# Pairing Charges and Filling a Greasy Patch on a Copper(I)-Binding Protein

The target is a copper(I)-binding protein from Xanthomonadaceae, and its binding site sets a mixed chemical problem. Arginines (Arg41, Arg90, Arg92) bring positive charge, while Asp84 brings negative charge. Between them lies a greasier surface built from Val49, Gly51, Phe53, Met91 and Met116, and loops carrying Pro44, Pro110 and Leu151 to Ser154 border the site. A binder has to answer each charge with its opposite and still fill the apolar patch.

The structures and the binding outcomes here all come from a prediction model; nothing has been tested in the lab.

Target sequence: MKLPLASLLALLLAACQPTPQGAAGDGGHASGISVASPWLRETPPGAPVVGGFLTLQNPSSGDDRLLAVESALAQRIEIHAMRDEGGVARMRELADGLPLPGGATVELQPGGHHLMFIQPQRPLQAGEHVEATLVFERAGRVPVTFEVRPLSASGASPHH

The binder is a small protein of 80 residues.

Starting binder sequence: DYDDELKEYTVTLTVIDKDGNEETGTITVTVKKNSSSPVVDYIIINGVQVIVEVTEEDGEPKVLVEAFLSEDIELRRTVQ

Structure prediction before any mutation:
Amino acid sequence: MKLPLASLLALLLAACQPTPQGAAGDGGHASGISVASPWLRETPPGAPVVGGFLTLQNPSSGDDRLLAVESALAQRIEIHAMRDEGGVARMRELADGLPLPGGATVELQPGGHHLMFIQPQRPLQAGEHVEATLVFERAGRVPVTFEVRPLSASGASPHH
Amino acid sequence: DYDDELKEYTVTLTVIDKDGNEETGTITVTVKKNSSSPVVDYIIINGVQVIVEVTEEDGEPKVLVEAFLSEDIELRRTVQ
Repeated sequence: MKLPLASLLALLLAACQPTPQGAAGDGGHASGISVASPWLRETPPGAPVVGGFLTLQNPSSGDDRLLAVESALAQRIEIHAMRDEGGVARMRELADGLPLPGGATVELQPGGHHLMFIQPQRPLQAGEHVEATLVFERAGRVPVTFEVRPLSASGASPHH
Repeated sequence: DYDDELKEYTVTLTVIDKDGNEETGTITVTVKKNSSSPVVDYIIINGVQVIVEVTEEDGEPKVLVEAFLSEDIELRRTVQ
């Protein structure tokens, strides 16, 4: 009866229009940056900082940079680099932001680079969600929601 | 039995500040043999919160550390 199934199929072929963005339900919405698995570690009582983790993918050919993270949870959120060389881990703030080379995937994970939410305004319990904004040099402001995971969850078994 | 799958490791952690001052702490963790599910614990060394994640595979411990301080530090670790 209805011609729409055949027309819908043909319309899908003729509509090589880039409208699949409307079906992209990821944890964060990047203007050219893909954000995956944003999570925060549940805090021990009295902890002065909360560790934050996520994966960033820059699918464009141009370089970008994560300049800042903003959230009502903490007035100061730092991006930290960690390198482990010869059994010595060196940790420092990336005051100029985190580089995102064109085509690269950059992981912030336990034992590696990470976010530090300094002096959070409240303790976090597993299962909570925390709103934040990632500020990129080129992609601009991207809202994300961090999931709070249990302290005992390294959670990130295989990253591969 | 459950106990037959456990092994105890001692992790020694040394925090070195930018001036070269060193502070050392020790934490003991018990992990399940050949498990990718790490044991996560923490220790405070001279005011620095250090989270320690330990797994074990084929008698070899794998130790990841996270130190939370807003200044540059070095963290050395050994495990036994």

In the starting model, strand 5 of the binder places Glu66 beside the target's Arg41 and Phe68 on the patch of Val49, Gly51 and Met116. Strand 6 runs along target residues 84 to 91, pairing backbone to backbone at Ile73 and Leu75, with salt bridges from Glu74 to Arg90 and from Arg77 to Asp84. This is the first working design.

## Glu66 to Lys with Arg77 to Lys

Glu66, on strand 5, forms a salt bridge with the target's Arg41 and rests against Pro110. Arg77, on strand 6, forms a salt bridge with Asp84. What happens if both become lysine?

The predicted effect is negative, and the working design stays as it was. Neither lysine has a confidently modelled position. Lys66 would put positive charge near Arg41, a likely source of repulsion, whereas Lys77 keeps the original charge. Even so, the double mutant can't divide the blame.

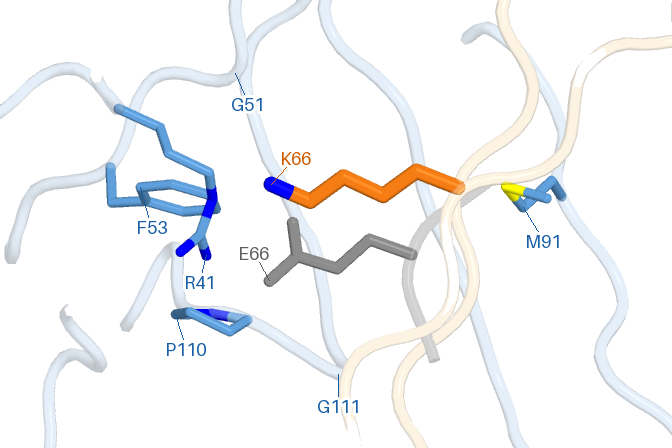
Glu66 to Lys, near the target's Arg41, Phe53 and Pro110; the old side chain is gray, the new one orange and the target's residues blue. Each close-up shows one of several predicted models, with close polar atoms joined by dashes; the text counts only contacts that most of the models share.

## Glu53 to Asp

Glu53, on strand 4, also forms a salt bridge with the target's Arg41, and it touches Ser154. Aspartate has the same charge on a shorter side chain. Does the length matter?

The prediction shows essentially no change, so glutamate stays. Asp53 keeps the salt bridge but loses the contact with Ser154, while the binder's Glu66 gains one with Phe53. Keeping the charge is probably what matters most in this swap.

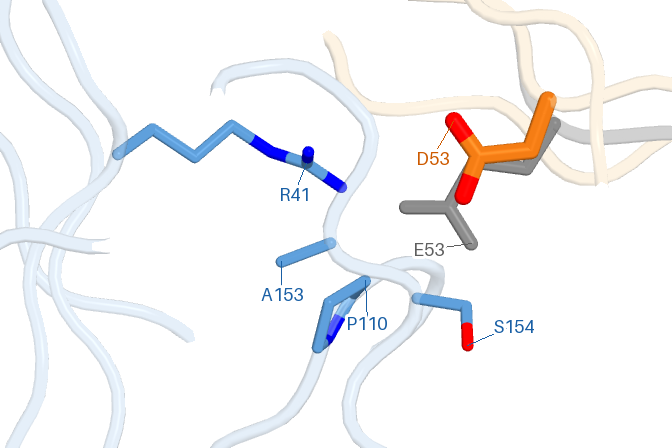
Glu53 to Asp, with the target's Arg41, Pro110, Ala153 and Ser154.

## Leu69 to Lys

Leu69 sits in the loop after strand 5, with only marginal contact with the target's His80 and Met116. How does the design respond to a long, charged side chain here?

This mutant is a better predicted binder, and the swap is carried forward. Lys69 has the same marginal contacts as leucine. Elsewhere, the side chain of the binder's Gln49 now hydrogen-bonds to the backbone of Val49, and Leu64 reaches Gly111. The local contacts don't explain the gain, though a leucine with so little to touch probably had little to lose.

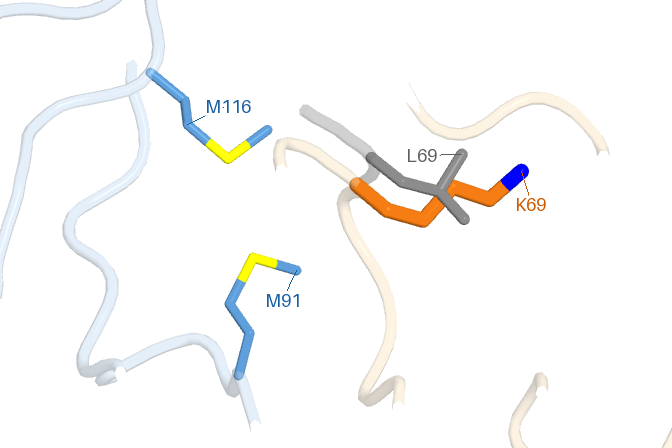
Leu69 to Lys, with the target's Met91 and Met116.

## Glu66 to Ala

Glu66 comes up again, this time alone. Alanine removes the charge and most of the side chain that meets the target's Arg41 and Pro110. How much rests on this one residue?

A great deal: the swap is predicted to destabilize the complex strongly, and it is dropped. Ala66 has no confidently modelled position. The likely reason is that alanine offers Arg41 no negative charge, and Glu53 does not make up for that.

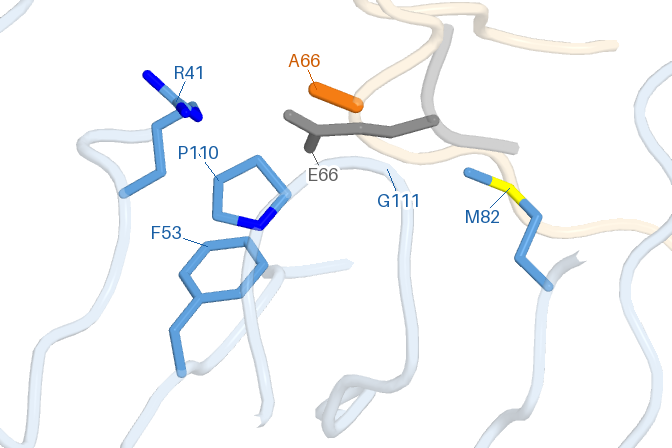
Glu66 to Ala, with the target's Arg41, Phe53, Met82, Pro110 and Gly111.

## Ala67 to Lys

Ala67, next along strand 5, lies against the target's Met91. Lysine is much larger and carries a positive charge. Is there room for it?

The mutant falls far behind in the prediction, and alanine stays. No confident placement emerges for Lys67. Bulk and charge both seem ill suited to a spot where a small apolar residue meets a methionine, and this swap can't separate the two.

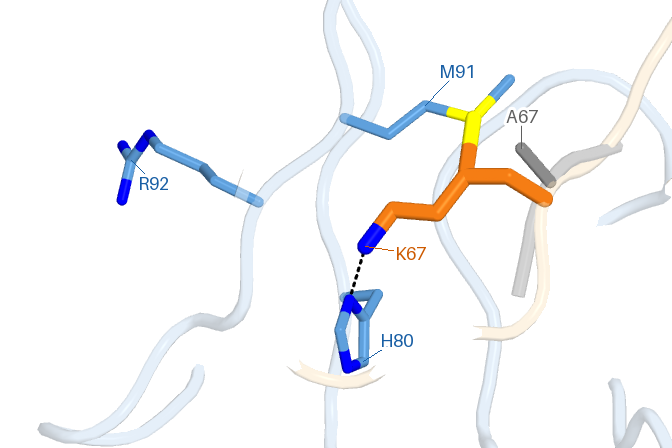
Ala67 to Lys, with the target's His80, Met91 and Arg92.

## Leu75 to Lys

Leu75 is in the middle of strand 6, and its listed contact is a hydrogen bond between its backbone and that of the target's Ala89. Every amino acid but proline can offer the same backbone. Does the side chain matter, then?

It appears to, because the mutant is a far poorer predicted binder, and the working design is unchanged. Lys75 has no confident position. The contacts don't explain the size of the drop, since none is listed for the leucine side chain itself.

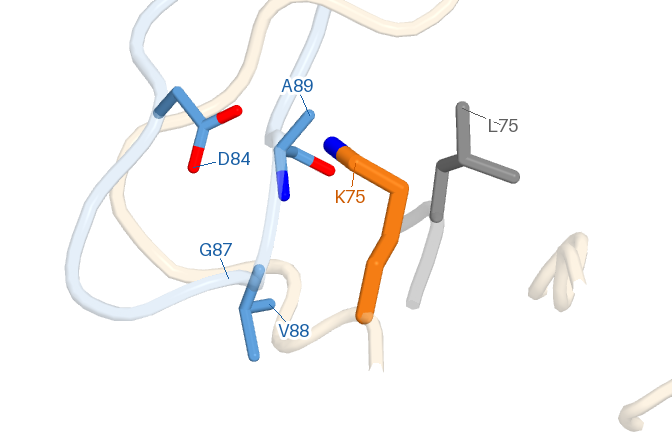
Leu75 to Lys, laid onto the earlier design's pose, with the target's Asp84, Gly87, Val88 and Ala89.

## Leu75 to Gln

Glutamine tests the same position with a polar side chain that has no charge. The backbone hydrogen bond to the target's Ala89 is again the contact at stake. Is charge the whole problem?

Apparently not: this swap, too, is predicted to destabilize the complex by a large margin, and leucine remains. Gln75 is not confidently placed either. Lysine and glutamine are both polar, so the position probably needs an apolar side chain, though the contacts don't show why.

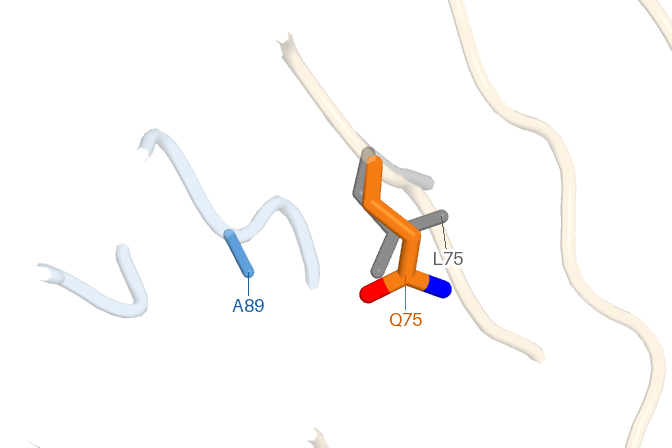
Leu75 to Gln, with the target's Ala89.

## Asp41 to Thr with Leu64 to Ile

Asp41, on strand 3, has no steady contact with the target. Leu64, on strand 5, touches Pro110 and Gly111. One swap trades a charge for a small polar group, and the other only changes where an apolar side chain branches. What do they do together?

The pair comes out ahead in the prediction, and both swaps join the working design. Thr41 still has no steady contact, and Ile64 keeps Pro110 but loses Gly111. Nothing in these contacts accounts for the gain, and the two swaps can't be credited separately.

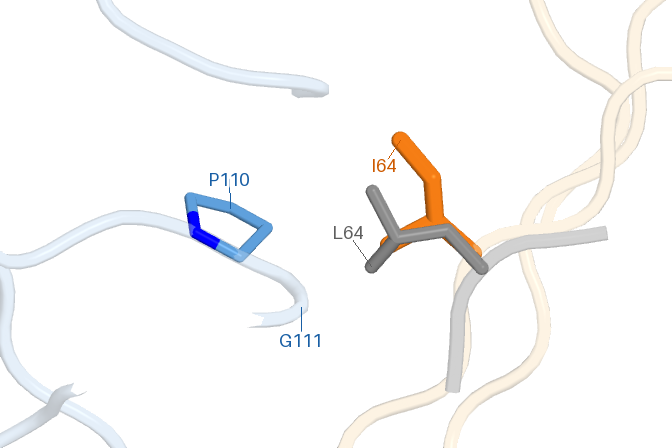
Leu64 to Ile, with the target's Pro110 and Gly111.

## Ile73 to Val

Ile73 opens strand 6. Its backbone hydrogen-bonds to that of the target's Met91, and it also lies against that residue. Valine is slightly smaller and just as apolar. Is the difference felt?

Hardly: the mutant is predicted to bind about as well as the working design, which keeps isoleucine. Val73 retains both contacts, which fits the close similarity of the two side chains.

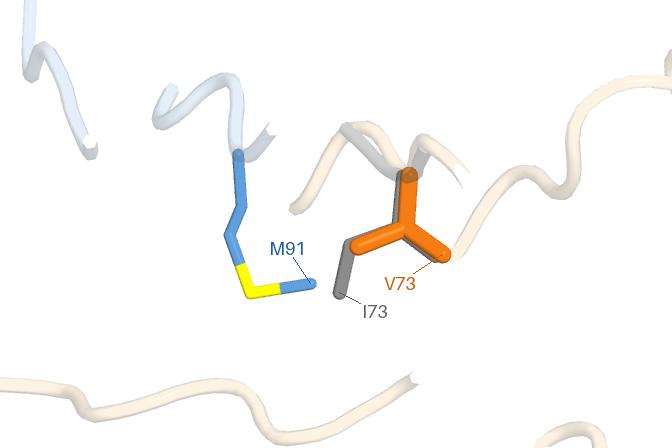
Ile73 to Val, with the target's Met91.

## Phe68 to His

Phe68, on strand 5, covers the apolar patch, touching the target's Val49, Gly51, His114 and Met116. Histidine is also aromatic, but smaller and more polar. Is an aromatic ring enough?

No, the predicted effect is strongly negative, and phenylalanine stays. His68 keeps only Val49, although the binder's Glu66 picks up a contact with Phe53. A smaller, more polar ring is probably a weak substitute on such a greasy surface.

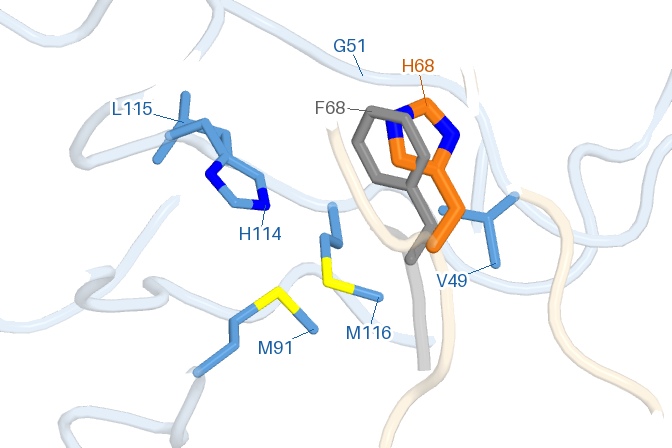
Phe68 to His, with the target's Val49, Gly51, Met91, His114, Leu115 and Met116.

## Glu57 to Leu with Arg77 to Met

Glu57, on strand 4, has no steady contact with the target. Arg77 has a salt bridge with Asp84, a backbone-to-backbone hydrogen bond with Gly87 and packing against that same glycine. Both swaps replace charge with an apolar side chain. How does the complex fare?

It is a poorer predicted binder, and neither swap is kept. Leu57 still touches nothing steadily, and Met77 loses all the contacts of Arg77. That loss is a natural suspect, but with two swaps at once it remains only a suspect.

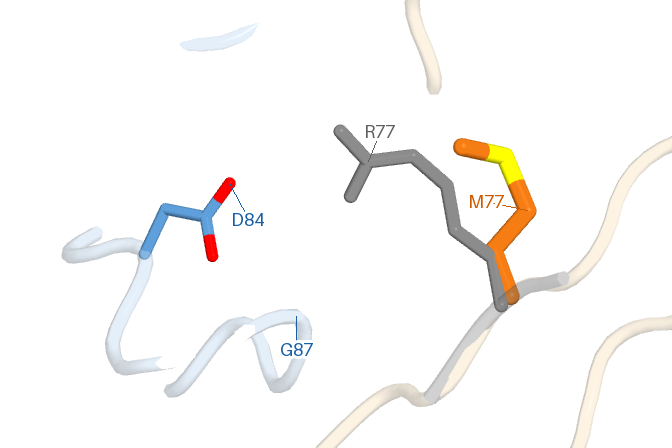
Arg77 to Met, with the target's Asp84 and Gly87.

## Glu57 to Asn

Now Glu57 changes alone, to a polar residue without charge. It has no steady contact to lose. Does its negative charge matter anyway?

The prediction barely moves, and glutamate is retained. Asn57 has no steady contact either, which fits the flat result. Glu57 itself seems dispensable, although that says nothing certain about a leucine there.

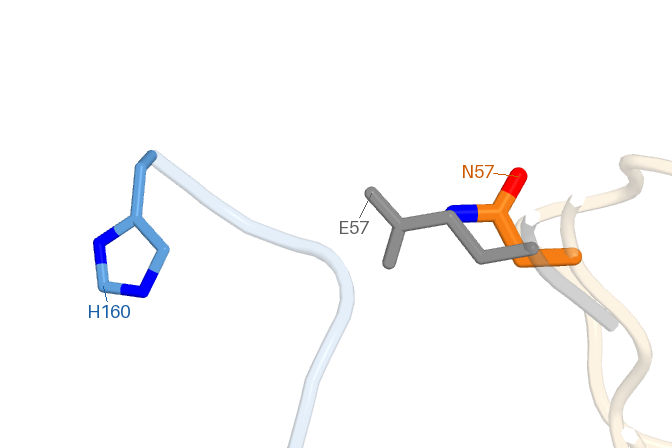
Glu57 to Asn, with the target's His160.

## Glu74 to Gly with Arg76 to Asn

Both residues are on strand 6. Glu74 forms a salt bridge with the target's Arg90 and touches Val88, while Arg76 also rests against Val88. What if one loses its side chain and the other its charge?

The double mutant is predicted to be far worse, and the working design stands. Gly74 makes only faint contact, while Asn76 still meets Val88. Farther off, Pro38 loses Ser154, and Arg77 loses its salt bridge and its backbone hydrogen bond. Losing the negative charge opposite Arg90 probably hurts, but the share due to each swap is unknown.

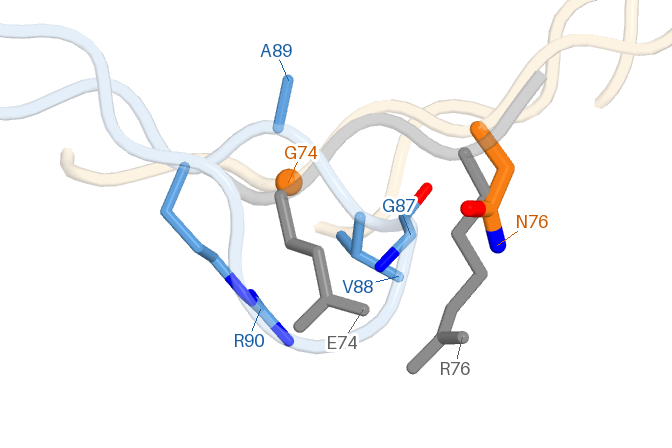
Glu74 to Gly and Arg76 to Asn, with the target's Gly87, Val88, Ala89 and Arg90.

## Phe68 to Met

Back on the apolar patch, methionine replaces the ring of Phe68 with a flexible, apolar chain. The contacts at stake are again the target's Val49, Gly51, His114 and Met116. Will any greasy side chain do?

This one comes out behind in the prediction, though not by as much as histidine, and phenylalanine stays. Met68 holds on to Val49 alone. Tyr42 gains Pro45 and Gln49 gains Ala47, while Pro38 loses Ser154. Being apolar may help, but it doesn't seem to replace the broad, flat ring.

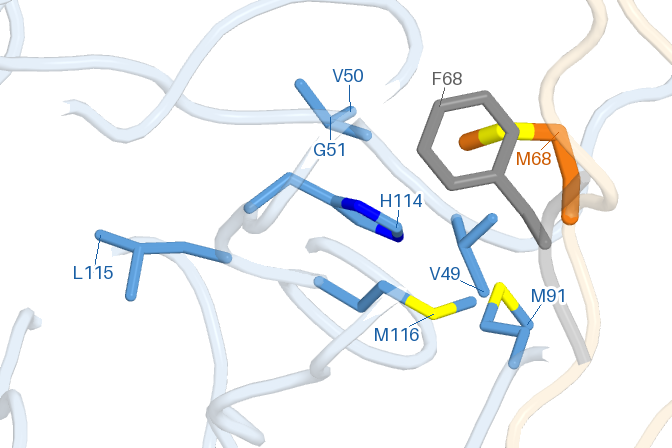
Phe68 to Met, with the target's Val49, Gly51, Met91, His114 and Met116.

## Val40 to Glu with Phe68 to Trp

Val40, on strand 3, touches the target's Leu151 and Ser152. Glutamate would bring a negative charge to it, while tryptophan would put a larger aromatic ring at position 68. Is more charge and more ring an improvement?

The pair is predicted to destabilize the complex severely, and both swaps are dropped. Glu40 in fact gains a salt bridge with Arg41 and a side-chain hydrogen bond to the backbone of Ser152. Trp68, however, meets only Arg41 and Val49, losing Gly51, His114 and Met116. The larger ring may not fit the patch, but the two swaps were never separated.

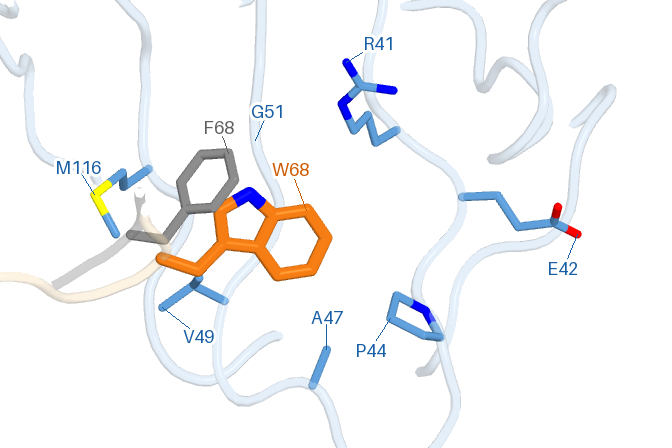
Phe68 to Trp, with the target's Arg41, Pro44, Val49, Gly51 and Met116.

## Asp72 to Pro

Asp72 lies in the loop just before strand 6, against the target's Arg92. Proline gives up the negative charge and stiffens the chain. Which counts for more?

The swap is predicted to stabilize the complex, and it is carried forward. Pro72 still rests against Arg92, so the contact list hardly changes. A more rigid loop leading into the strand is a possible reason, but the contacts can't confirm it.

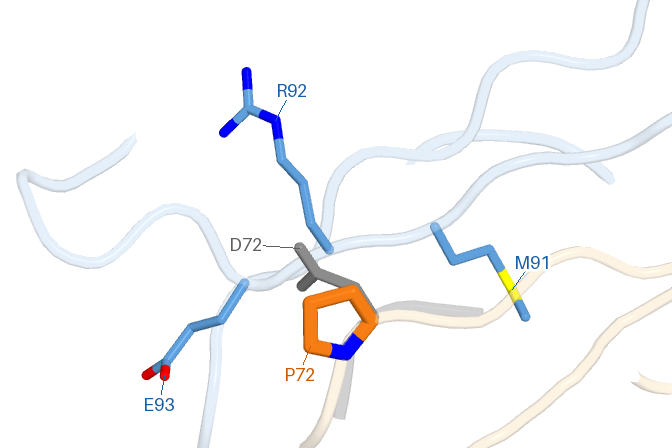
Asp72 to Pro, with the target's Met91, Arg92 and Glu93.

## Arg77 to Asp

Arg77 changes alone here, and its charge is reversed. It starts with the salt bridge to the target's Asp84 and both contacts with Gly87. What does a negative charge do beside another one?

Surprisingly little: the mutant is predicted to be on a par with the working design, so arginine stays. Asp77 has no steady contact with the target. Losing the contacts of Arg77 therefore doesn't have to cost much, which leaves the poorer result of the Leu57 and Met77 pair without a clear cause.

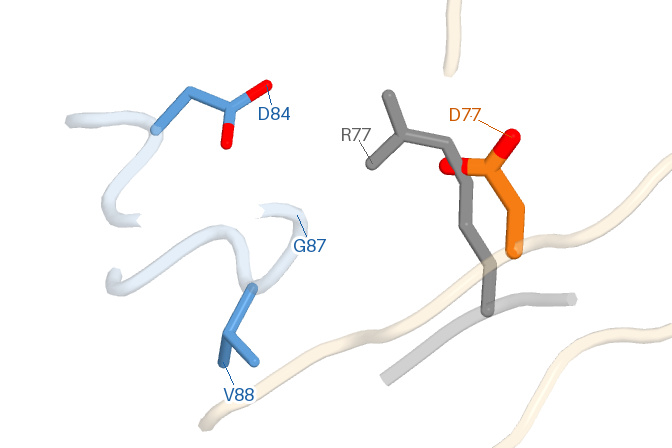
Arg77 to Asp, with the target's Asp84, Gly87 and Val88.

## Arg77 to Tyr

Tyrosine offers position 77 an aromatic ring with a polar hydroxyl group, in place of arginine's charge. The same contacts with the target's Asp84 and Gly87 are at stake. Can it serve both neighbors?

It can, at least in the model: the mutant is a better predicted binder, and tyrosine enters the working design. Tyr77 hydrogen-bonds to Asp84, lies against both Asp84 and Gly87, and keeps the backbone hydrogen bond with Gly87. Combining a polar group with a broad ring probably suits this spot.

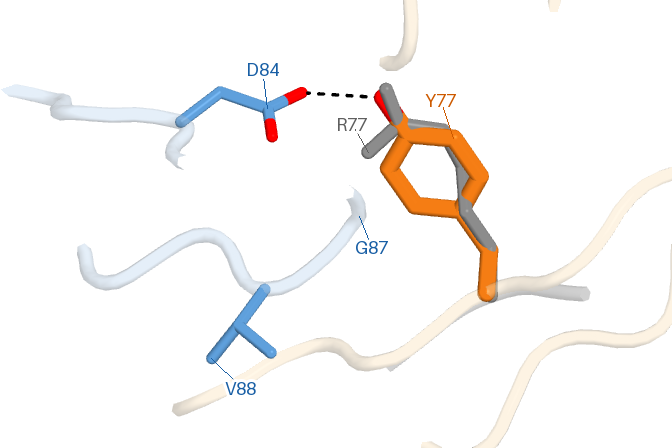
Arg77 to Tyr, with the target's Asp84, Gly87 and Val88.

## The best design

The overall best is this Tyr77 design, which also carries Lys69, Thr41, Ile64 and Pro72. It is predicted to be far better than the starting binder, and its interface is modelled with confidence.

Final binder sequence: DYDDELKEYTVTLTVIDKDGNEETGTITVTVKKNSSSPVVTYIIINGVQVIVEVTEEDGEPKVIVEAFKSEPIELRYTVQ

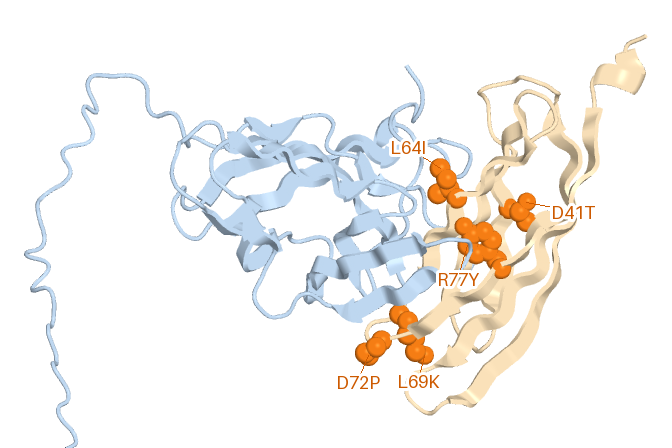
The whole final complex, with the target in pale blue, the binder in pale orange and the side chains that differ from the start as orange spheres.

## What this target wants from a binder

The predictions favor a negative charge facing the target's Arg41. Glutamate at position 66 matters most clearly, since alanine there is very costly. At position 53, aspartate does about as well as glutamate. Glu74 plays a similar part opposite Arg90, though it was only tested together with Arg76.

The apolar patch around Val49, Gly51 and Met116 favors phenylalanine at position 68. Histidine and methionine both lose most of its contacts and fare worse; tryptophan also loses contacts, but was tried only alongside Glu40. Next to it, position 67 favors a small alanine over lysine against Met91.

Along strand 6, position 75 favors leucine over the polar lysine and glutamine, even though its only listed contact is through the backbone. Position 73 accepts isoleucine or valine. At position 77, tyrosine does best beside Asp84 and Gly87, while arginine and aspartate are about equal.

Outside these central positions there is more freedom. Lys69 and Pro72 each help in the prediction, and Thr41 and Ile64 help as a pair, with little change in direct contacts to say why. Things to avoid are removing Glu66, putting polar side chains at position 75, and shrinking or replacing the ring of Phe68.